# Nanobody interface with a bacterial plasmid stabilization system protein

The starting design is a nanobody (VHH) with no reliably modelled position on its target, a bacterial plasmid stabilization system protein. Structures and outcomes here are computed rather than measured, and each effect comes from comparing predicted interfaces. Residues are numbered sequentially along each chain, not by an antibody scheme, and all substitutions are in the binder.

Target sequence: MKYSFHPEAEIEFIEAIEYYEERESGLGYDFAIEVYSAIERMIAFPKAWPIIEEDIRRSLVRRFPYGILYSAEKEGVCIVAVMHLHREPKYWKHRI

Starting nanobody: EVQLVESGGGLVQPGGSLRLSCAASGRTSRTISYGWFRQAPGKGRELVASIFTGDDMTYYPDSVEGRFTISRDNAKRMVYLQMNSLRAEDTAVYYCAARVLTRRFELLDYWGQGTQVTVSS

Backbone model:
């Protein structure tokens, strides 16, 4: 199973986990489960979600207002952003 | 923290069917997915089916698609692999695996001991 995080996406993931855990014990764990579950589905079905810009696709995180932006690679996915849906739509463009 | 025990392996004729079972115990609520893998003598371990715990979406490689079906019973904490139209090349040790989120927010894989499936006349 092959995937990688862009460094800024990994920071976003960690910060979101911390944010939710601070709001309620265990909520950050629930968030991480939903993010990793989405990633596992992306690895299994890398082209199941439509391209939103250039070669970047977006899958929504269940229960949480986040999307995961990724590119489909030959043997895996690269996670470009763990994006809160209310952020500036293209703030991540410099990462590609 | 997750234990997996496979059963149901055995000898079966070509064209036959076999159902493997995997009993999961421990802290299974953190499991992202379950999978069945197989390893034939002298070959690497390969994925033959996976199921995602959130929505029960399934995945199969081309070599088994249409012949194998993964399913689970969450109440009984069981994962199954139904294998139909078996061929000699399906002969392998079959392993149940679980991909689990740790308390450190990292993924860890747990494996069963495996069950032998032999397809021979």
């Amino acid at each position: 199973m092959k995937y990688s995080f862009h460094p800024e996406a990994e920071i976003e993931f960690i910060e979101a986990i911390e944010y939710y855990e601070e709001r309620e014990s265990g909520l950050g764990y629930d968030f991480a489960i939903e993010v990793y579950s989405a990633i596992e589905r992306m690895i299994a079905f890398p082209k199941a979600w439509p391209i939103i810009e250039e070669d970047i696709r977006r899958s929504l995180v269940r229960r949480f207002p986040y999307g995961i932006l990724y590119s489909a690679e030959k043997e895996g996915v690269c996670i470009v952003a763990v994006m809160h849906l209310h952020r500036e739509p293209k703030y991540w463009k410099h990462r590609i | 923290e997750v234990q997996l025990v496979e059963s149901g392996g055995g000898l079966v004729q070509p064209g036959g069917s076999l159902r493997l079972s995997c009993a999961a115990s421990g802290r299974t609520s953190r499991t992202i997915s379950y999978g069945w893998f197989r390893q034939a003598p002298g070959k690497g371990r390969e994925l033959v089916a996976s199921i995602f715990t959130g929505d029960d979406m399934t995945y199969y490689p081309d070599s088994v698609e249409g012949r194998f079906t993964i399913s689970r019973d969450n109440a009984k904490r069981m994962v199954y692999l139904q294998m139909n139209s078996l061929r000699a090349e399906d002969t392998a040790v079959y392993y149940c695996a679980a991909r689990v989120l740790t308390r450190r927010f990292e993924l860890l894989d747990y494996w069963g001991q495996g069950t032998q499936v032999t397809v021979s006349s």

## The three CDR loops

With L101I in CDR3, predicted binding comes out about equal to that of the starting design. The isoleucine lies against the target's Y29, A32, I33 and Y36, a largely hydrophobic helical patch. The leucine has no settled pose to compare with, and the substitution is not kept.

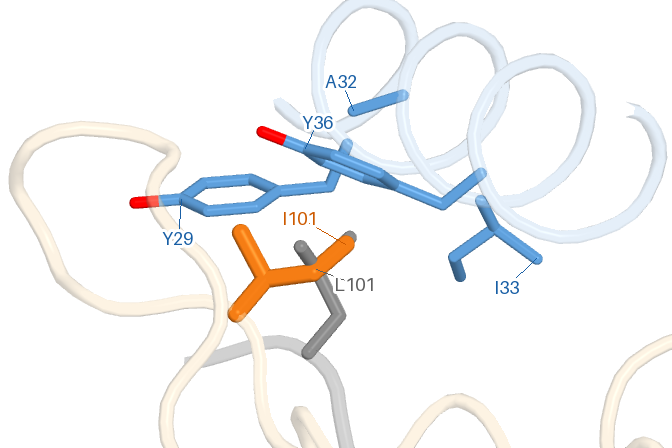
L101I near target Y29, A32, I33 and Y36, with the old side chain gray, the new one orange and target residues blue. Here and below, any dashes link polar atoms that lie close in one sampled model; some don't hold up in repeat predictions, and the text doesn't count them.

Introducing I32K/F52N into CDR1 and CDR2 lowers the predicted affinity. Two hydrophobic side chains become polar, which may remove useful packing surface, but neither design docks reliably, so contacts cannot explain the result.

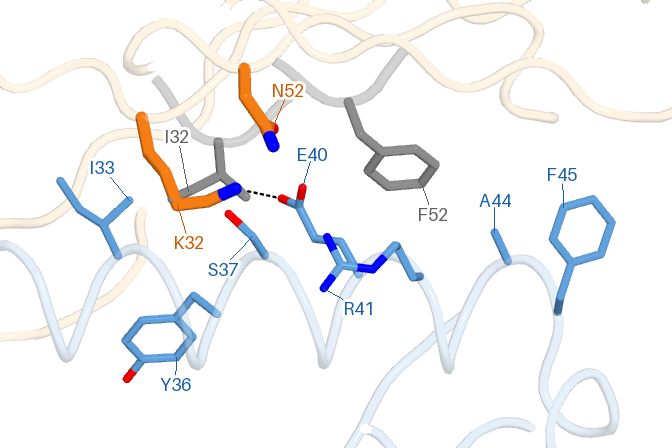
I32K/F52N with target I33, Y36, S37, E40, R41, A44 and F45.

Carrying F52A, the binder is expected to bind worse than the starting design. The pose stays uncertain, though the loss suggests that this CDR2 position needs more than a methyl group.

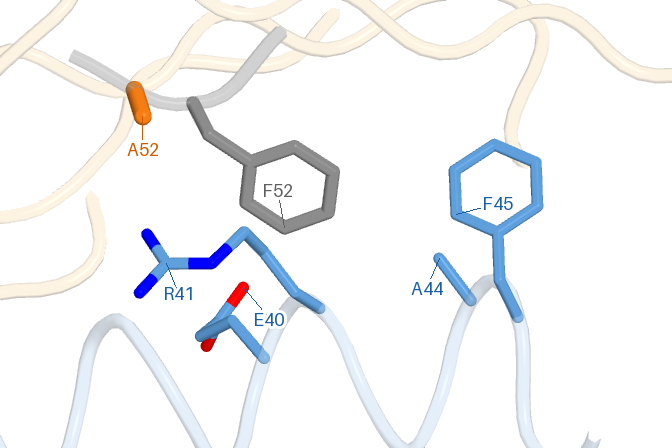
F52A with target E40, R41, A44 and F45.

With S33I in CDR1, modelled binding comes out stronger, and this becomes the best design so far. The binder now takes a defined position, yet the new isoleucine makes no consistent contact with the target. The benefit may be indirect, perhaps through support for the neighbouring loops.

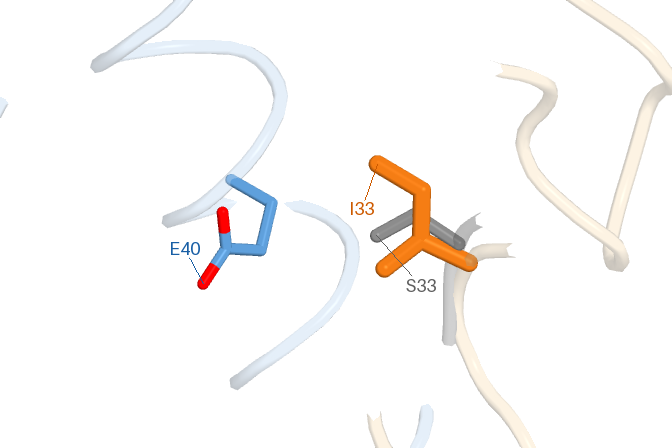
S33I with target E40.

## The target surface from Y29 to R62

Introducing G54W into CDR2 sharply lowers the predicted affinity. The glycine only grazes the target's R62, and with tryptophan the binder has no dependable pose. The large ring may be hard to accommodate as this design sits.

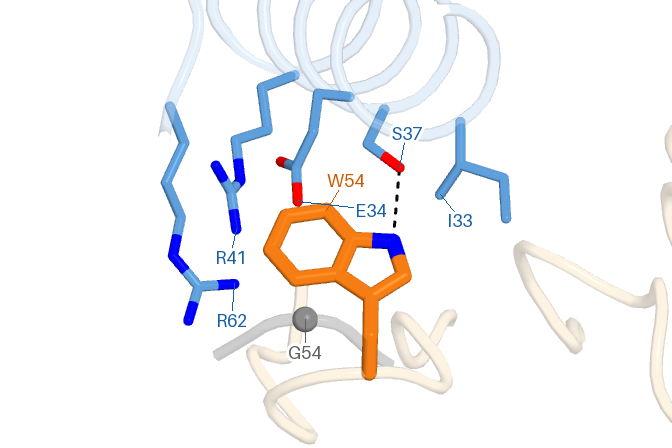
G54W with target I33, E34, S37, R41 and R62.

Carrying I32L/R103G, the binder is predicted to bind like the best design so far, and the pair is not kept. Leucine meets the target's I33 and Y36 just as isoleucine does. Position 103 keeps its hydrogen bond to the target's Y29, a backbone interaction that needs no arginine side chain. The binder's I33 also gains contact with the target's E40.

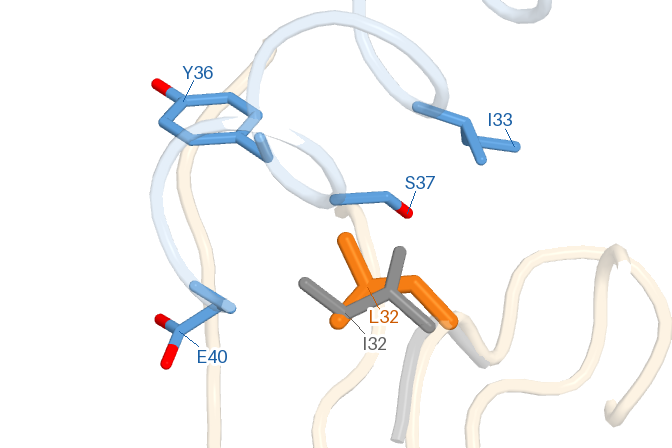
I32L with target I33, Y36, S37 and E40.

With T102F in CDR3, computed binding comes out weaker than for the best design so far. The threonine only brushes the target's Y29, and the phenylalanine variant has no settled pose. So light a contact does not explain the loss, which may involve the shape of the loop.

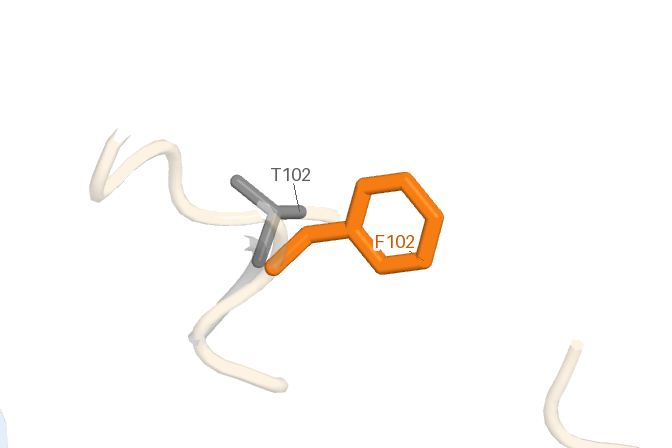
T102F, with no target residue close enough to be drawn.

Introducing M57R/T102G greatly lowers the predicted affinity, and the pose becomes uncertain. The binder's M57 rests on the target's R41 and F45, so arginine here could put like charges together. Glycine at 102 could also loosen CDR3, and this trial cannot separate the two effects.

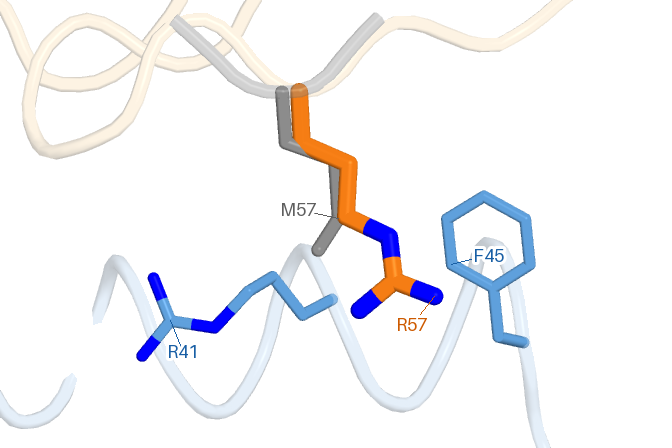
M57R with target R41 and F45.

Carrying R99Q in CDR3, the binder is expected to bind far worse than the best design so far. R99 forms a salt bridge with the target's E40, which neutral glutamine cannot do. The variant no longer docks reliably, suggesting that this charge pair anchors the binder.

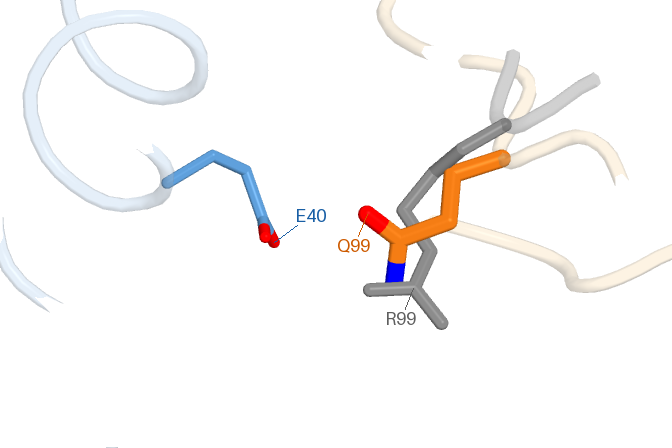
R99Q with target E40.

With F52A/D55T in CDR2, predicted binding comes out much weaker, with no dependable pose. The binder gives up both the ring that lies against the target's E40 and R41 and the acid that forms a salt bridge with R41. F52A alone is already unfavorable in the starting design, so the share due to D55T is unknown.

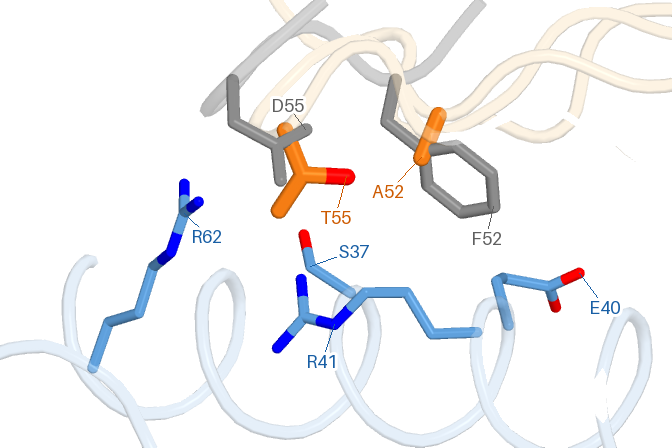
F52A/D55T with target S37, E40, R41 and R62.

## CDR1 beside the target's Y29 and I33

Introducing R30G raises the predicted affinity by a large margin, and it joins S33I in the best design so far. The arginine leans on the target's Y29, whereas glycine only skims Y29 and I33 there.

Contacts shift around it. The binder's I32 trades the target's I33 for S37, and the binder's I33 reaches the target's E40. In CDR3, L101 gains a backbone hydrogen bond to the target's Y29, while R103 and F105 lose theirs to Y29 and Y36, respectively. Removing the side chain seems to let the loops sit more favorably against the helix.

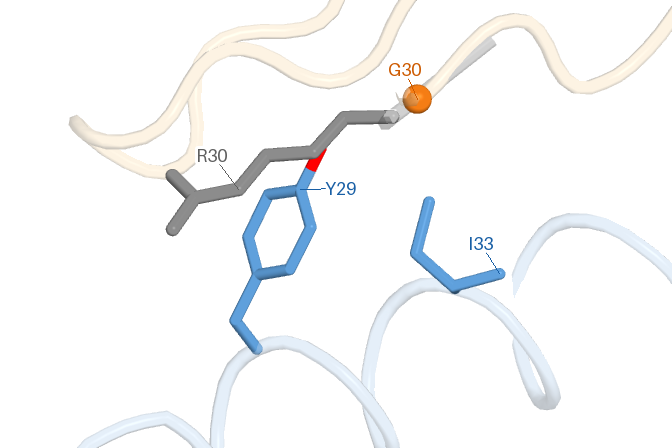
R30G with target Y29 and I33.

Carrying G30L, the binder is predicted to bind far worse than the best design so far. Leucine packs against the target's Y29 and I33, but much of the earlier arrangement returns. The binder's I32 moves back from the target's S37 to I33, R103 and F105 regain their backbone hydrogen bonds, and L101 loses its own. Since charged and hydrophobic side chains both trail glycine, bulk is the likely problem.

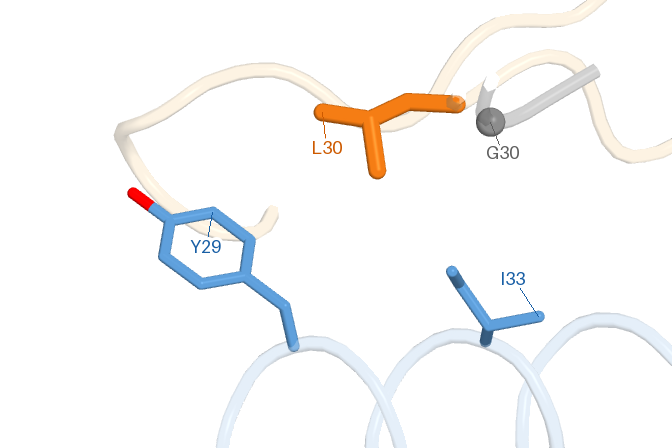
G30L with target Y29 and I33.

## CDR2 and the end of CDR3

With G54W/L108I, modelled binding comes out about equal to that of the best design so far, and the pair is not kept. Where glycine just reaches the target's R62, tryptophan hydrogen-bonds to E34 and lies against S37, A38, R41 and R62. Position 108 has no lasting target contact either way. The tryptophan is tolerated this time, perhaps because R30G reseats the binder, although L108I also differs from the earlier trial. Its added contacts bring no net gain.

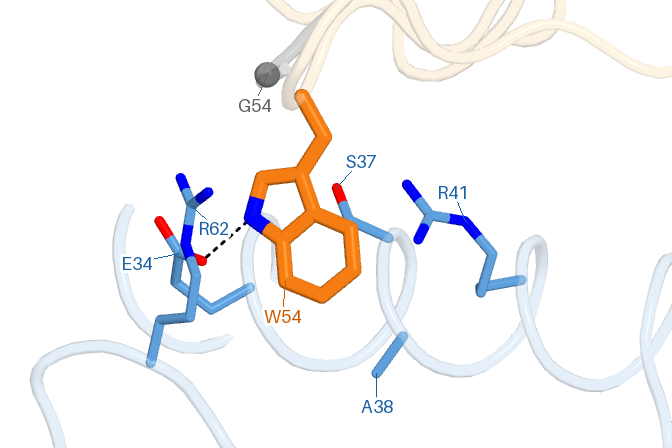
G54W with target E34, S37, A38, R41 and R62.

Introducing L108I alone keeps the predicted affinity about level, and it is not carried forward. Neither side chain consistently touches the target, which fits a neutral exchange. This suggests that G54W is also roughly neutral in the preceding trial.

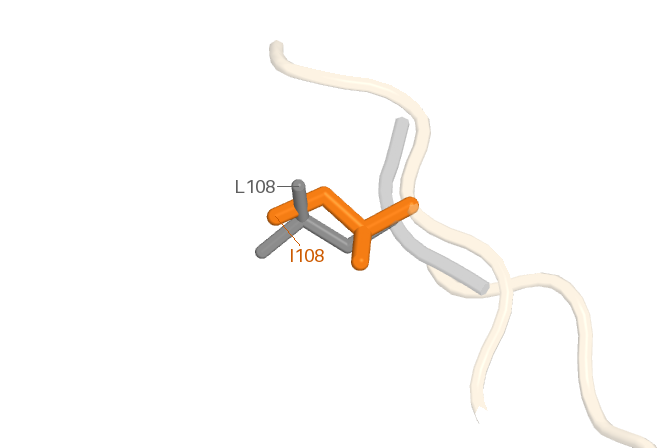
L108I, with no target residue close enough to be drawn.

Carrying F52I/Y59W, the binder is expected to bind better, and both substitutions enter the best design so far. Isoleucine keeps the phenylalanine's packing against the target's E40 and R41, so an aromatic ring appears unnecessary. Tryptophan covers the target's A44 and F45 as tyrosine does, and adds a hydrogen bond to the A44 backbone. The binder's I32 also regains contact with the target's I33. The new bond is a plausible source of the gain, but neither substitution is tested alone.

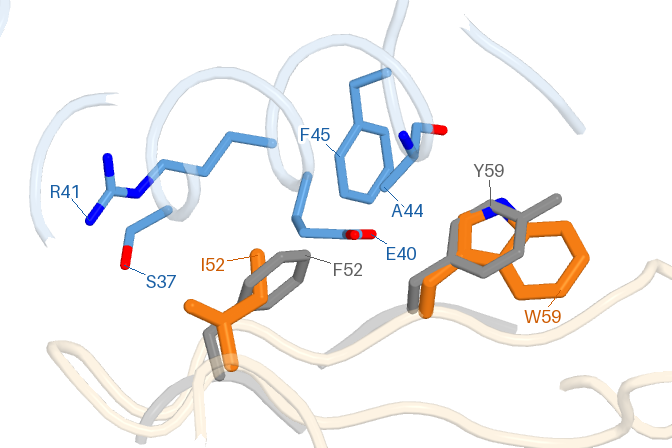
F52I/Y59W with target S37, E40, R41, A44 and F45.

## CDR3 and CDR1 along the helical face

With L101F/F105L, predicted binding comes out far weaker than for the best design so far. L101 fits against the target's Y29, A32, I33 and Y36 and makes a backbone hydrogen bond to Y29, while F105 covers the target's I17, G28, Y29 and A32. Exchanging them leaves no reliable pose. Both remain hydrophobic, so shape probably matters, though either substitution could be responsible.

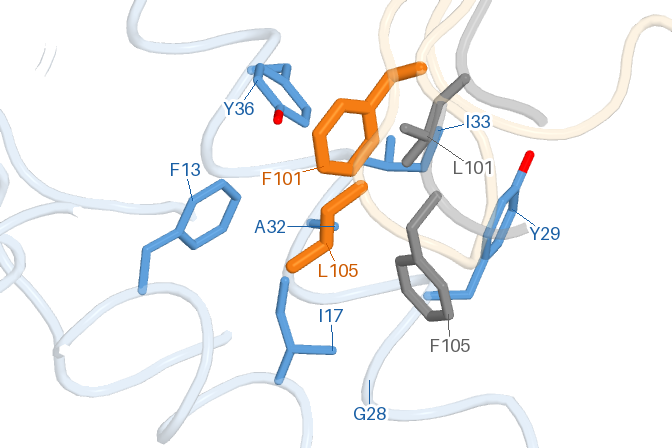
L101F/F105L laid onto the earlier design's pose, with target F13, I17, G28, Y29, A32, I33 and Y36.

Introducing I33K/T102P steeply lowers the predicted affinity. Lysine keeps the isoleucine's packing against the target's E40 and adds a salt bridge to it, while proline grazes the target's Y29 as threonine does. These contacts do not account for the loss. Lysine might compete with the binder's R99 for E40, or proline might strain CDR3.

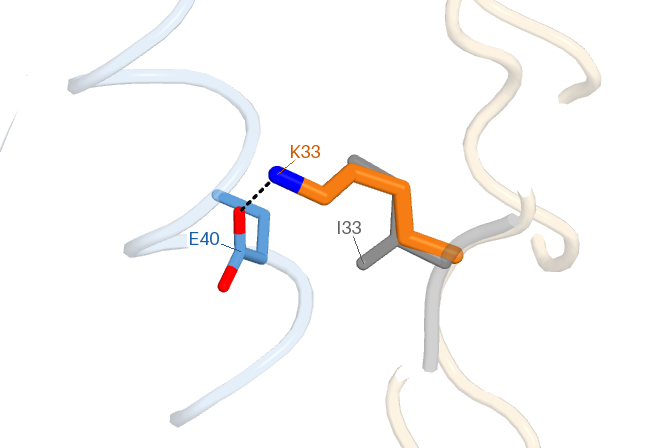
I33K with target E40.

## The resulting interface

The best design overall carries R30G/S33I/F52I/Y59W. It has a confidently modelled interface and is predicted to bind far better than the starting design.

Final nanobody: EVQLVESGGGLVQPGGSLRLSCAASGRTSGTIIYGWFRQAPGKGRELVASIITGDDMTWYPDSVEGRFTISRDNAKRMVYLQMNSLRAEDTAVYYCAARVLTRRFELLDYWGQGTQVTVSS

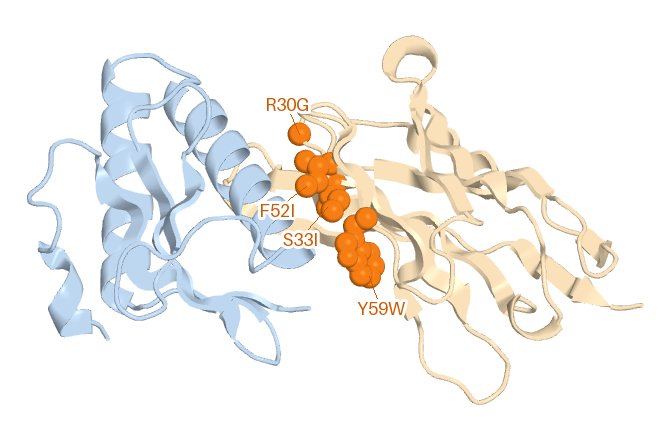
The whole final complex, with the target pale blue, the binder pale orange and the side chains that differ from the start as orange spheres.

## What this target wants from a binder

The predictions favor closely fitted hydrophobic side chains on the target's helical patch of I17, G28, Y29, A32, I33 and Y36. The binder covers it with I32, L101, F105 and L107. Isoleucine appears tolerated at 101 and leucine at 32, each in an earlier design. Next to this patch, glycine is favored at binder position 30 over arginine or leucine.

Further along, the models favor complementary charges with nonpolar packing around them. The binder's R99 pairs with the target's E40, and its D55 with the target's R41 and R62, although only R99 is tested alone. Isoleucine at binder position 33 and a sizeable hydrophobic residue at 52 also rest against E40. The binder's M57 and W59 cover the target's F45, with the tryptophan hydrogen-bonding to the target's A44 backbone.

The predictions argue against bulk at binder position 30, removing the charge at 99, shrinking 52 to alanine and exchanging the residues at 101 and 105. They also favor leaving T102 in place, since every variant that replaces it fares worse, though only phenylalanine is tested alone. Extra contact is not enough in itself: leucine at 30 and tryptophan at 54 both touch more of the target than glycine does, and neither improves predicted binding.